An antibody Fv against the ATP-cone domain of NrdR

The starting design was an antibody Fv seated across a largely helical face of the ATP-cone domain of NrdR, a transcriptional repressor from Prochlorococcus marinus. All structures and binding effects described here were computational predictions, with no experimental measurements behind them.

Target sequence: ISVLKKDGSRELFNKDKLVTGISRACEKTTFSREAIIDFVDSIESQIIQDSNKDIKSSQIGELILKGLRKENEVAYIRYASVYRKFNGVKD

Starting Fv: VH: QVQLQQSGAELMKPGASVKISCKSTGYTFTDYYMEWIKQRPGHGLEWIGEIDPEDGETNYNEKFKGKATFTADTSSNTAYMQLSSLTFEDSAVYYCARESDFFDSLNLDYWGQGTSVTVSS VL: DIVMTQSPSSLSASLGGRVTITCKASQDIYNAVGWYQHRPGKGPRLLIHYSSNLHPGIPSRFSGGGSGRDYSFNISNLEPEDIATYYCLQGLPPGTFGGGTKLEIK

This is the structural model for those sequences.
């Protein structure tokens, strides 16, 4: 599965990057690494189930935000702050 | 091209403080976290912590809380690390390094040349 | 903190040869490991990121791999400029380095 980035470039989907990025953003929360791994697996399953061979990086970001709001509100707030900062700067 | 230029070697006495600078050129300073690394002879490399130059937010390795303090000056594109209450164990070479992407956890693509700090009585 | 056990601490090899360096993490690090070259008097240089990805501009004779807790780094066709100390760095907070491997070439 390829990720289409905002600049038009492509890279292979790598769930390990999601695990590490969410872990870093949510370090000071009750969202454990085990829960993060299960969460990332659910995100991967959603991507695969949709049969979308190309997915935009923004679509992955929105899936993470939507899912985090449901799973852990503090984790959602922390991840959203970091996510908007880097997308806002690069936009 | 991307360059991180650090300040020169420092000879210090125990109990003093020292401030090391890391001047960035060739990229947008506020777009990237700045990392700080300690190299003590015989002890390899240790991650000290990081600063977001955009808003000044810092994260410290617990081992270095109270020892290291990071600041950043966006007008000069310069990051700083202050080491306080120096002891002989603070004698080391200190590096700044740029993290390529927050979500590429600790992928340090450019490094400064290092700053030697020697603490002696 | 995640302990990165790097082996060997030093090694000696011939020009044109091949070496392998390993890092074992005290827990799963999900490929969040980079490999760095440190020549004396210079800042370290990123070679490999996320276990196996060659950093742009780095010769393909450098490679990496592994998963879970076990990671490896290889240099083939050794050249004189490869004399350096090599480190792994795991990127889960707080980031930690392996103990380093000093490479000598005869």

Binder residues are marked HC (heavy chain) or LC (light chain) and numbered sequentially along each chain; all other residues are the target's. At the center, HC Phe102 of CDR-H3 lay against target Arg24, Ala25, Val82 and Phe86, while HC Phe103 covered Gly21, Tyr79, Val82 and Phe86. HC Glu35, HC Glu50 and HC Glu99 formed salt bridges with Arg24, HC Asp52 with Lys85, and HC Asp104 with Lys17. The light chain ran along the helix bearing Asp16, Val19 and Thr20. Each trial was compared with the parent sequence, meaning the best design up to that point.

The first trial, HC Phe102→Gly/LC Leu92→Phe, ranked lower. HC Phe102 had supplied a broad nonpolar surface and a backbone hydrogen bond to Arg24, and LC Leu92 had rested on Thr20. The variant could not be placed reliably on the target. Glycine removes the ring and loosens the loop, a plausible cause, though the substitutions were not separated.

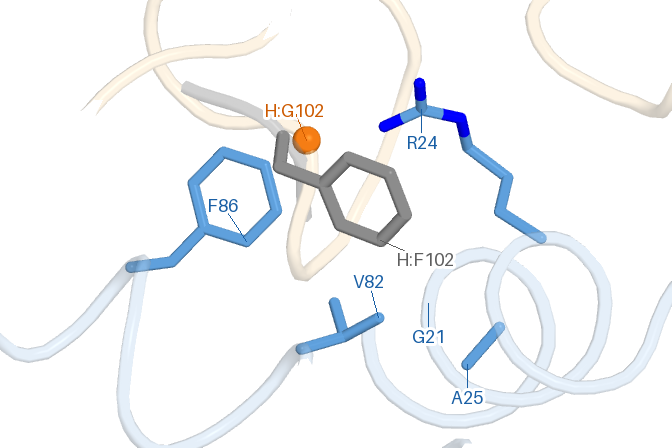
HC Phe102→Gly beside target Arg24, Ala25, Val82 and Phe86, with the old side chain in gray, the new in orange and target residues in blue. Throughout, dashed lines are the polar contacts of just the one model drawn; only those that persist from model to model count as bonds in the text.

With HC Tyr33→Thr/HC Asp52→Lys/HC Phe103→Leu, the modelled interface deteriorated. Two aromatics that had contacted Phe86 became smaller, and the acidic partner of Lys85 became a like charge. Any of these could explain why no dependable binding mode emerged.

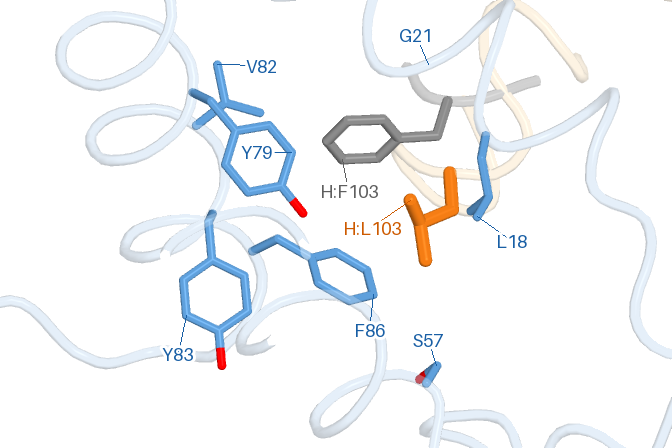
HC Phe103→Leu near target Gly21, Tyr79, Val82 and Phe86.

HC Glu99→Asn/HC Ser105→Asp was predicted to destabilize the complex, and its position became uncertain. HC Glu99 had paired with Arg24, whereas HC Ser105 only grazed Thr20 and Arg24. Moving the negative charge along the loop apparently did not replace the original salt bridge.

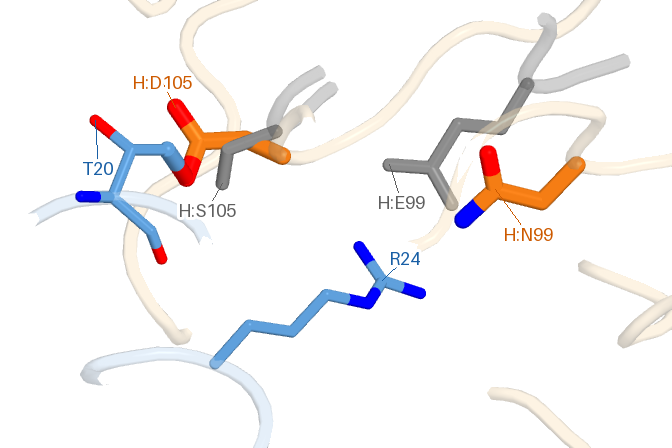
HC Ser105→Asp and HC Glu99→Asn with target Thr20 and Arg24.

HC Phe103→Ile/LC Tyr50→His gave a predicted loss, with no trustworthy placement. Branched isoleucine may fit poorly where a flat ring had covered Gly21. Histidine, meanwhile, is shorter than the tyrosine that had leaned on Lys17 and hydrogen-bonded to Thr20.

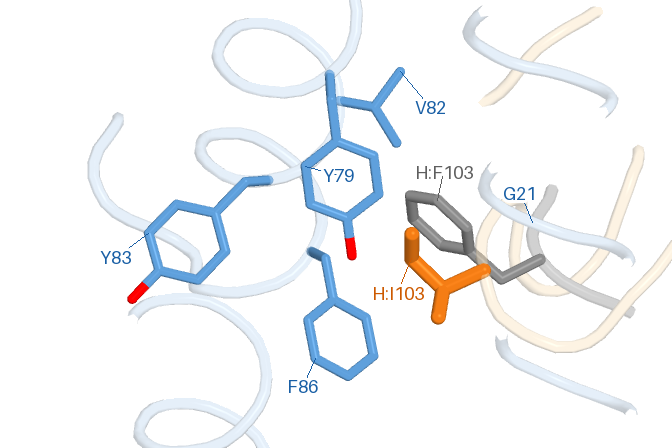
HC Phe103→Ile among target Gly21, Tyr79, Val82, Tyr83 and Phe86.

The modelled interaction got weaker with HC Phe103→Tyr/HC Asp104→Gly/LC Leu92→Phe. These substitutions added a hydroxyl at a mostly nonpolar contact, removed the acid paired with Lys17 and enlarged the side chain over Thr20. The resulting model was too uncertain to show which mattered.

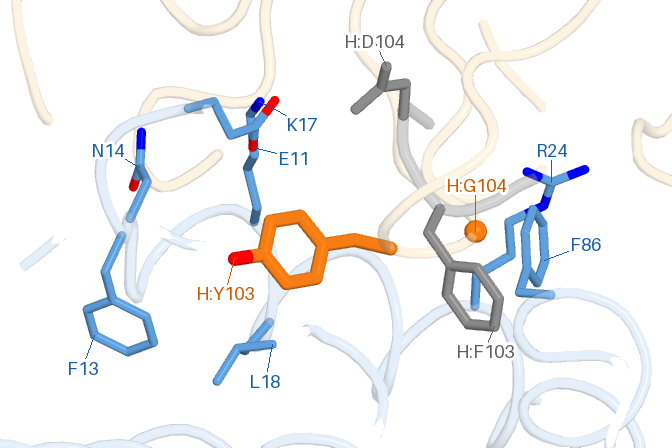
HC Phe103→Tyr and HC Asp104→Gly with target residues including Lys17, Leu18 and Phe86.

HC Glu54→Phe/HC Phe102→Trp ranked lower and had no well-defined orientation. HC Glu54 had been only at the margin of Lys85, but HC Phe102 sat between two target helices, where the larger indole may have been hard to accommodate.

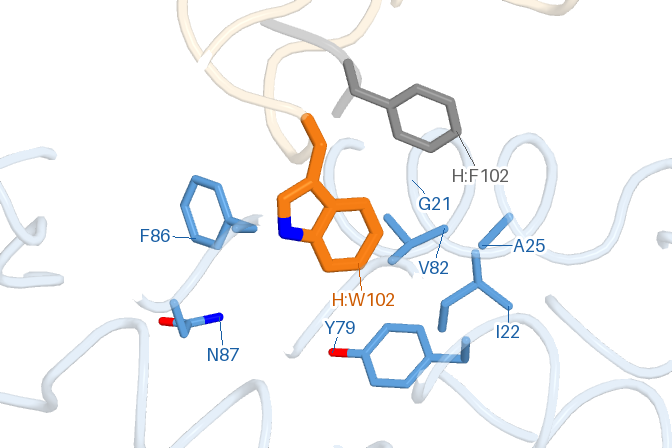
HC Phe102→Trp near target Gly21, Ala25, Val82 and Phe86.

For HC Asn59→Lys/HC Glu99→Gln, the result was a predicted loss. Glutamine keeps the length of glutamate but cannot form its salt bridge with Arg24, and the lysine put positive charge at a position that had brushed Lys28. Both looked electrostatically unfavorable, although no reliable geometry was available to confirm it.

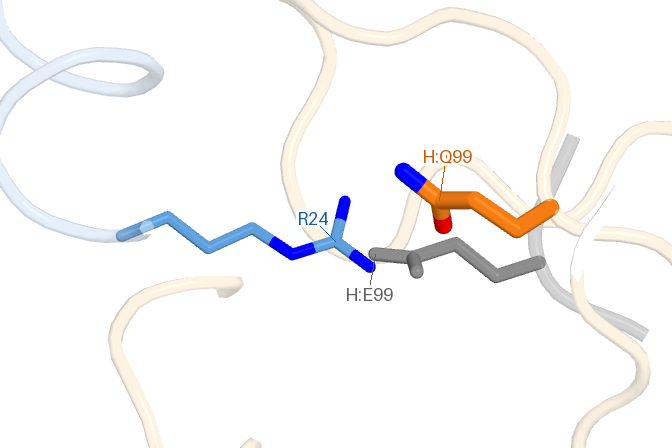
HC Glu99→Gln with target Arg24.

The modelled interface deteriorated with HC Phe103→Ser/LC Tyr50→Asn, leaving the arrangement unresolved. Small polar groups probably could not replace the rings that had covered the Gly21/Val82 patch and reached Lys17 and Thr20.

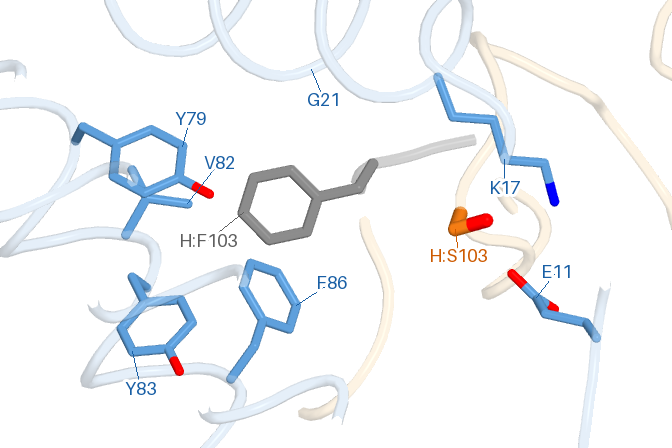
HC Phe103→Ser, laid onto the parent's pose, near target Gly21, Tyr79, Val82 and Phe86.

HC Asp31→Glu/HC Phe102→Tyr left the ranking essentially unchanged. HC Glu31 skimmed Phe86 as the aspartate had. HC Tyr102 preserved the phenylalanine's contacts and added a hydrogen bond to the Ala25 backbone, while HC Lys65 came close to the like-charged Lys28. The site thus seemed to tolerate a hydroxyl on a ring of the same shape. The starting design remained the parent sequence.

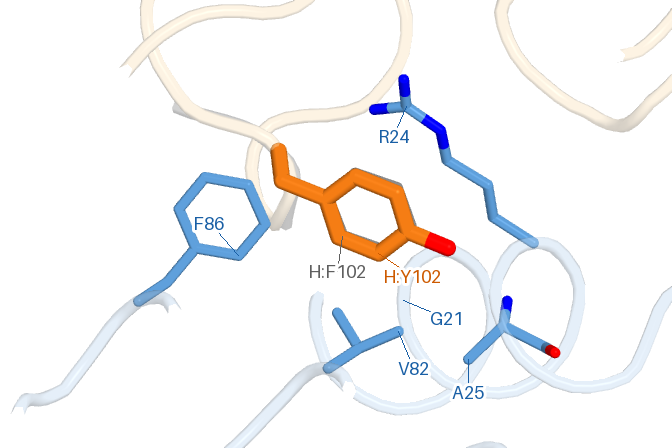
HC Phe102→Tyr with target Arg24, Ala25, Val82 and Phe86.

HC Tyr33→Ala/HC Phe102→Leu was predicted to destabilize the complex. Both rings had touched Phe86, and the variant lacking them found no convincing fit, suggesting that smaller aliphatic groups covered this region inadequately.

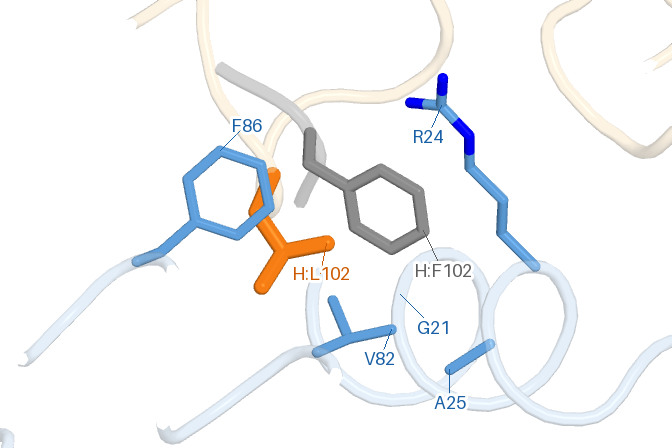
HC Phe102→Leu, superposed on the parent's pose, with target Arg24, Ala25, Val82 and Phe86.

With HC Phe102→Ile/HC Phe103→Leu, the modelled interaction got weaker and the orientation was again doubtful. The loop tip stayed hydrophobic, so the original rings probably contributed through their size and flatness against Val82 and Phe86 as well.

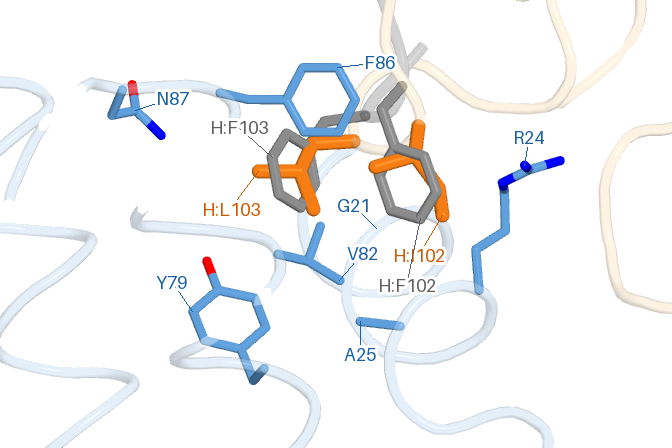
HC Phe103→Leu and HC Phe102→Ile beside target Gly21, Arg24, Tyr79, Val82 and Phe86.

HC Leu106→Gln/LC Asn31→Arg improved the modelled interface. LC Asn31 had hydrogen-bonded to Asp16; the longer, charged arginine formed a salt bridge there and reached Asn14 with a hydrogen bond. HC residue 106 had only marginal contact with Arg24 before and after. The contacts pointed toward the arginine, though it was not tested alone, and both substitutions entered the parent sequence.

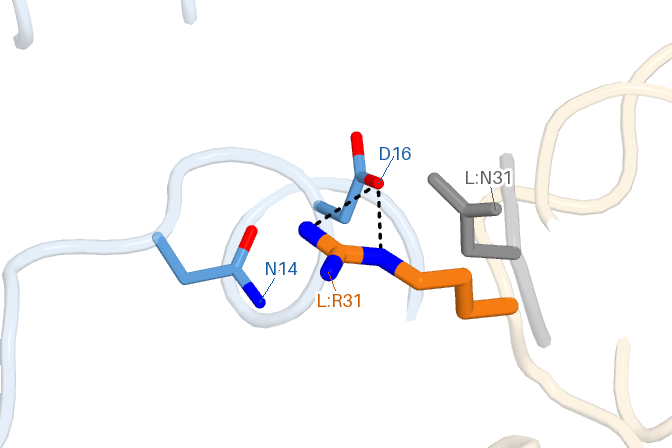
LC Asn31→Arg with target Asn14 and Asp16.

HC Asp31→Ile/LC Arg31→Lys/LC Pro93→Trp brought a large predicted loss, with no credible placement. LC Pro93 had fitted against Ser23, Arg24 and Glu27, where tryptophan might crowd the target or reshape CDR-L3. The variant also gave up the guanidinium that engaged Asn14 and Asp16, and an acid at the edge of Phe86.

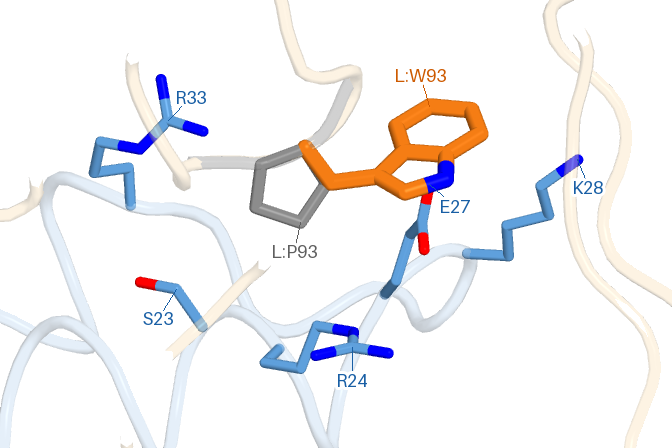
LC Pro93→Trp, laid onto the parent's pose, near target Ser23, Arg24 and Glu27.

HC Asp31→Leu/HC Phe102→Leu/LC Pro93→Phe ranked far lower. Besides altering the peripheral aspartate, it removed a central ring and replaced the compact proline beside Arg24 with a bulky one. Poorer shape matching was a reasonable inference, but the model was too unsettled to locate the problem.

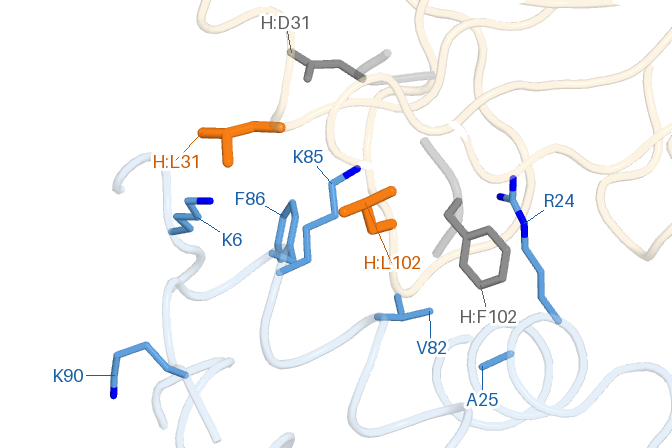
HC Phe102→Leu and HC Asp31→Leu with target Arg24, Val82, Lys85, Phe86 and Lys90.

The modelled interface deteriorated sharply with HC Asp52→Glu/LC Tyr30→Lys/LC Ala32→Tyr, and no clear binding mode remained. LC Tyr30 had lain against Asp16, Val19 and Ile37, a partly hydrophobic patch that may not suit lysine. LC Ala32 had sat against Thr20, perhaps without room for a ring. Even the longer acid could have disturbed the pairing with Lys85.

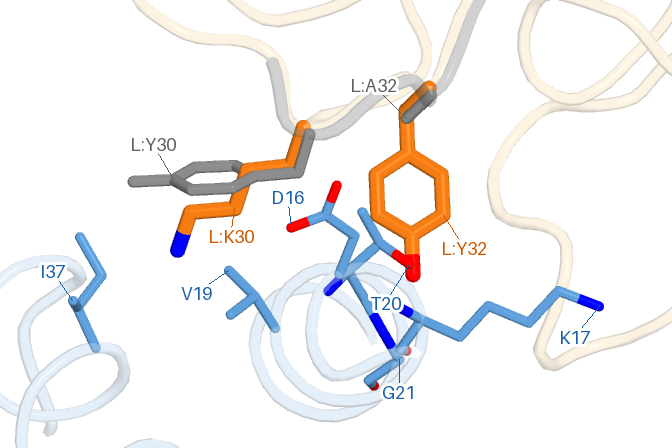
LC Tyr30→Lys and LC Ala32→Tyr, superposed on the parent's pose, with target Asp16, Val19, Thr20 and Ile37.

HC Asp31→Leu/LC Arg31→Lys was predicted to destabilize the complex severely, leaving its geometry in doubt. Lysine keeps the charge but may not span Asn14 and Asp16 as arginine did. The slight contact of HC Asp31 with Phe86 hardly explained so large an effect, yet every variant carrying LC Lys31 also lacked that aspartate, so neither could be singled out.

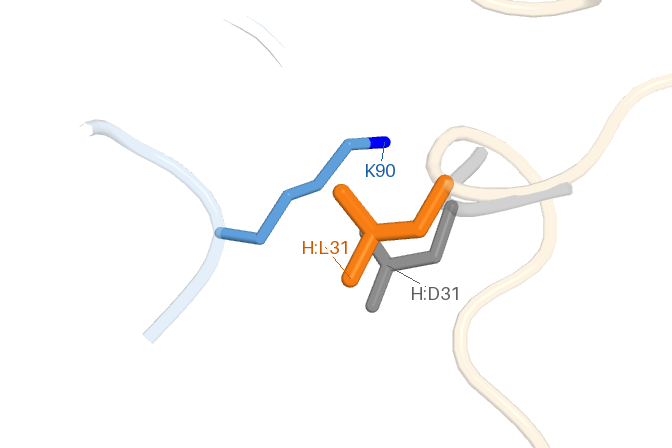
HC Asp31→Leu, laid onto the parent's pose, with target Lys90.

With HC Asp55→Lys/LC Tyr30→Phe/LC Tyr50→Arg, the modelled interaction got much stronger. HC Asp55 had made no persistent contact, whereas the lysine hydrogen-bonded to Ser81. LC Phe30 kept the contacts with Asp16, Val19 and Ile37, so the hydroxyl appeared dispensable. LC Arg50 still lay along Lys17 and hydrogen-bonded to Thr20, but lost the tyrosine's bonds to the backbone of Asp16 and Lys17.

Elsewhere, HC Asp52 settled against Lys85, and hydrogen bonds appeared from HC Asn59 to Glu27 and from LC Gln27 to Arg33. The salt bridge between HC Asp104 and Lys17 disappeared. These scattered changes suggested a small reseating of the Fv that could not be credited to one substitution. All three were carried forward.

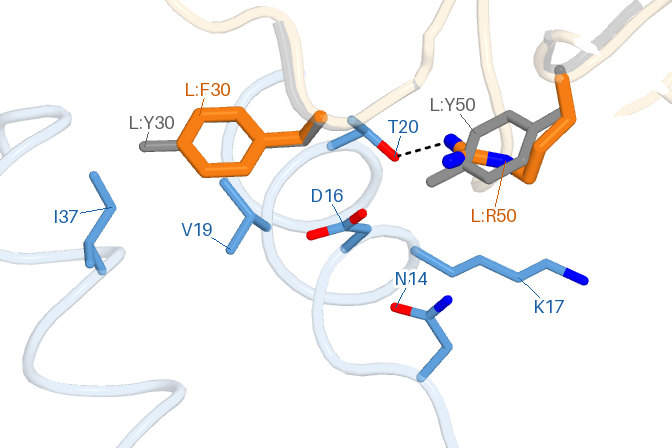
LC Tyr30→Phe and LC Tyr50→Arg with target Asp16, Lys17, Val19, Thr20 and Ile37.

HC Glu50→Lys/LC Leu92→Phe gave a predicted gain. HC Lys50 exchanged a salt bridge with Arg24 for one with Glu27, at the price of placing like charges close together, and HC Glu35 also lost its pairing with Arg24. LC Phe92 extended the leucine's contact with Thr20 to Val19 and Ser23. In addition, HC Ser105 made a backbone hydrogen bond to Arg24, and LC Gln27 and LC Asp28 engaged Arg33 through packing and a backbone hydrogen bond, respectively. LC Phe92 had appeared earlier in lower-ranking variants, so their losses may have come from the accompanying CDR-H3 changes. Both substitutions were kept.

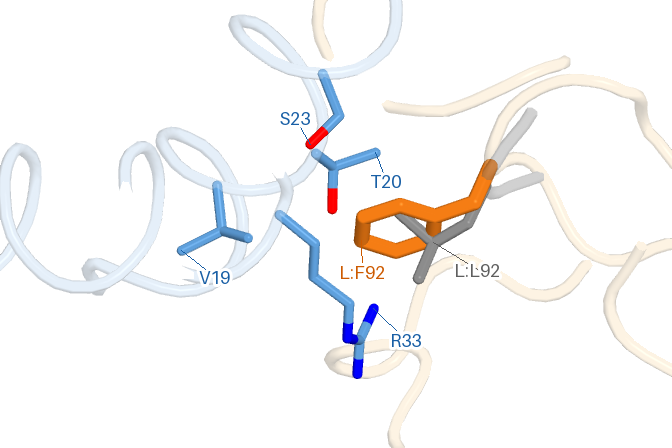
LC Leu92→Phe with target Val19, Thr20, Ser23 and Arg33.

This variant was the best overall, ranking far above the start with a confidently predicted interface. It carried HC Glu50→Lys/HC Asp55→Lys/HC Leu106→Gln and LC Tyr30→Phe/LC Asn31→Arg/LC Tyr50→Arg/LC Leu92→Phe.

Final Fv: VH: QVQLQQSGAELMKPGASVKISCKSTGYTFTDYYMEWIKQRPGHGLEWIGKIDPEKGETNYNEKFKGKATFTADTSSNTAYMQLSSLTFEDSAVYYCARESDFFDSQNLDYWGQGTSVTVSS VL: DIVMTQSPSSLSASLGGRVTITCKASQDIFRAVGWYQHRPGKGPRLLIHRSSNLHPGIPSRFSGGGSGRDYSFNISNLEPEDIATYYCLQGFPPGTFGGGTKLEIK

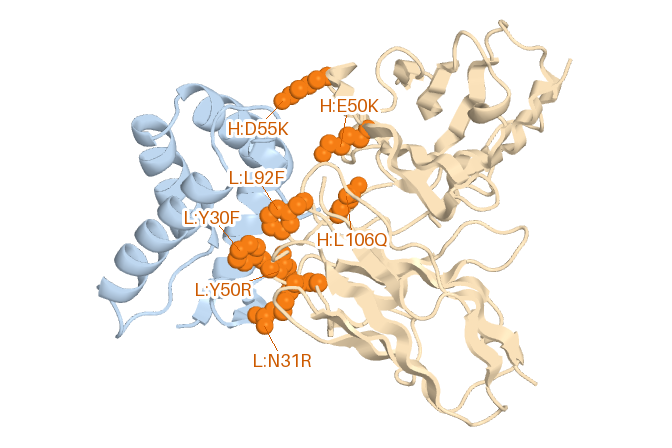
The whole final complex, with the target in pale blue, the binder in pale orange and side chains that differ from the start as orange spheres.

For this target, the predictions favored an aromatic center over Gly21, Ala25, Val82 and Phe86: phenylalanine or tyrosine at HC 102, phenylalanine at HC 103, and HC Tyr33 alongside. They favored keeping HC Glu99 against Arg24 and HC Asp52 against Lys85, whereas the other salt bridges to Arg24 and the one to Lys17 could be given up. Around the center, they favored long basic side chains at LC 31 for Asp16, HC 50 for Glu27, HC 55 for Ser81 and LC 50 for Thr20, with phenylalanines at LC 30 and LC 92 covering Val19 and its neighbors. They disfavored variants that shrank the central rings, put tryptophan at HC 102, neutralized HC Glu99 or added bulk at LC Ala32 or LC Pro93. Because substitutions always came in groups, these preferences remained inferences from combinations.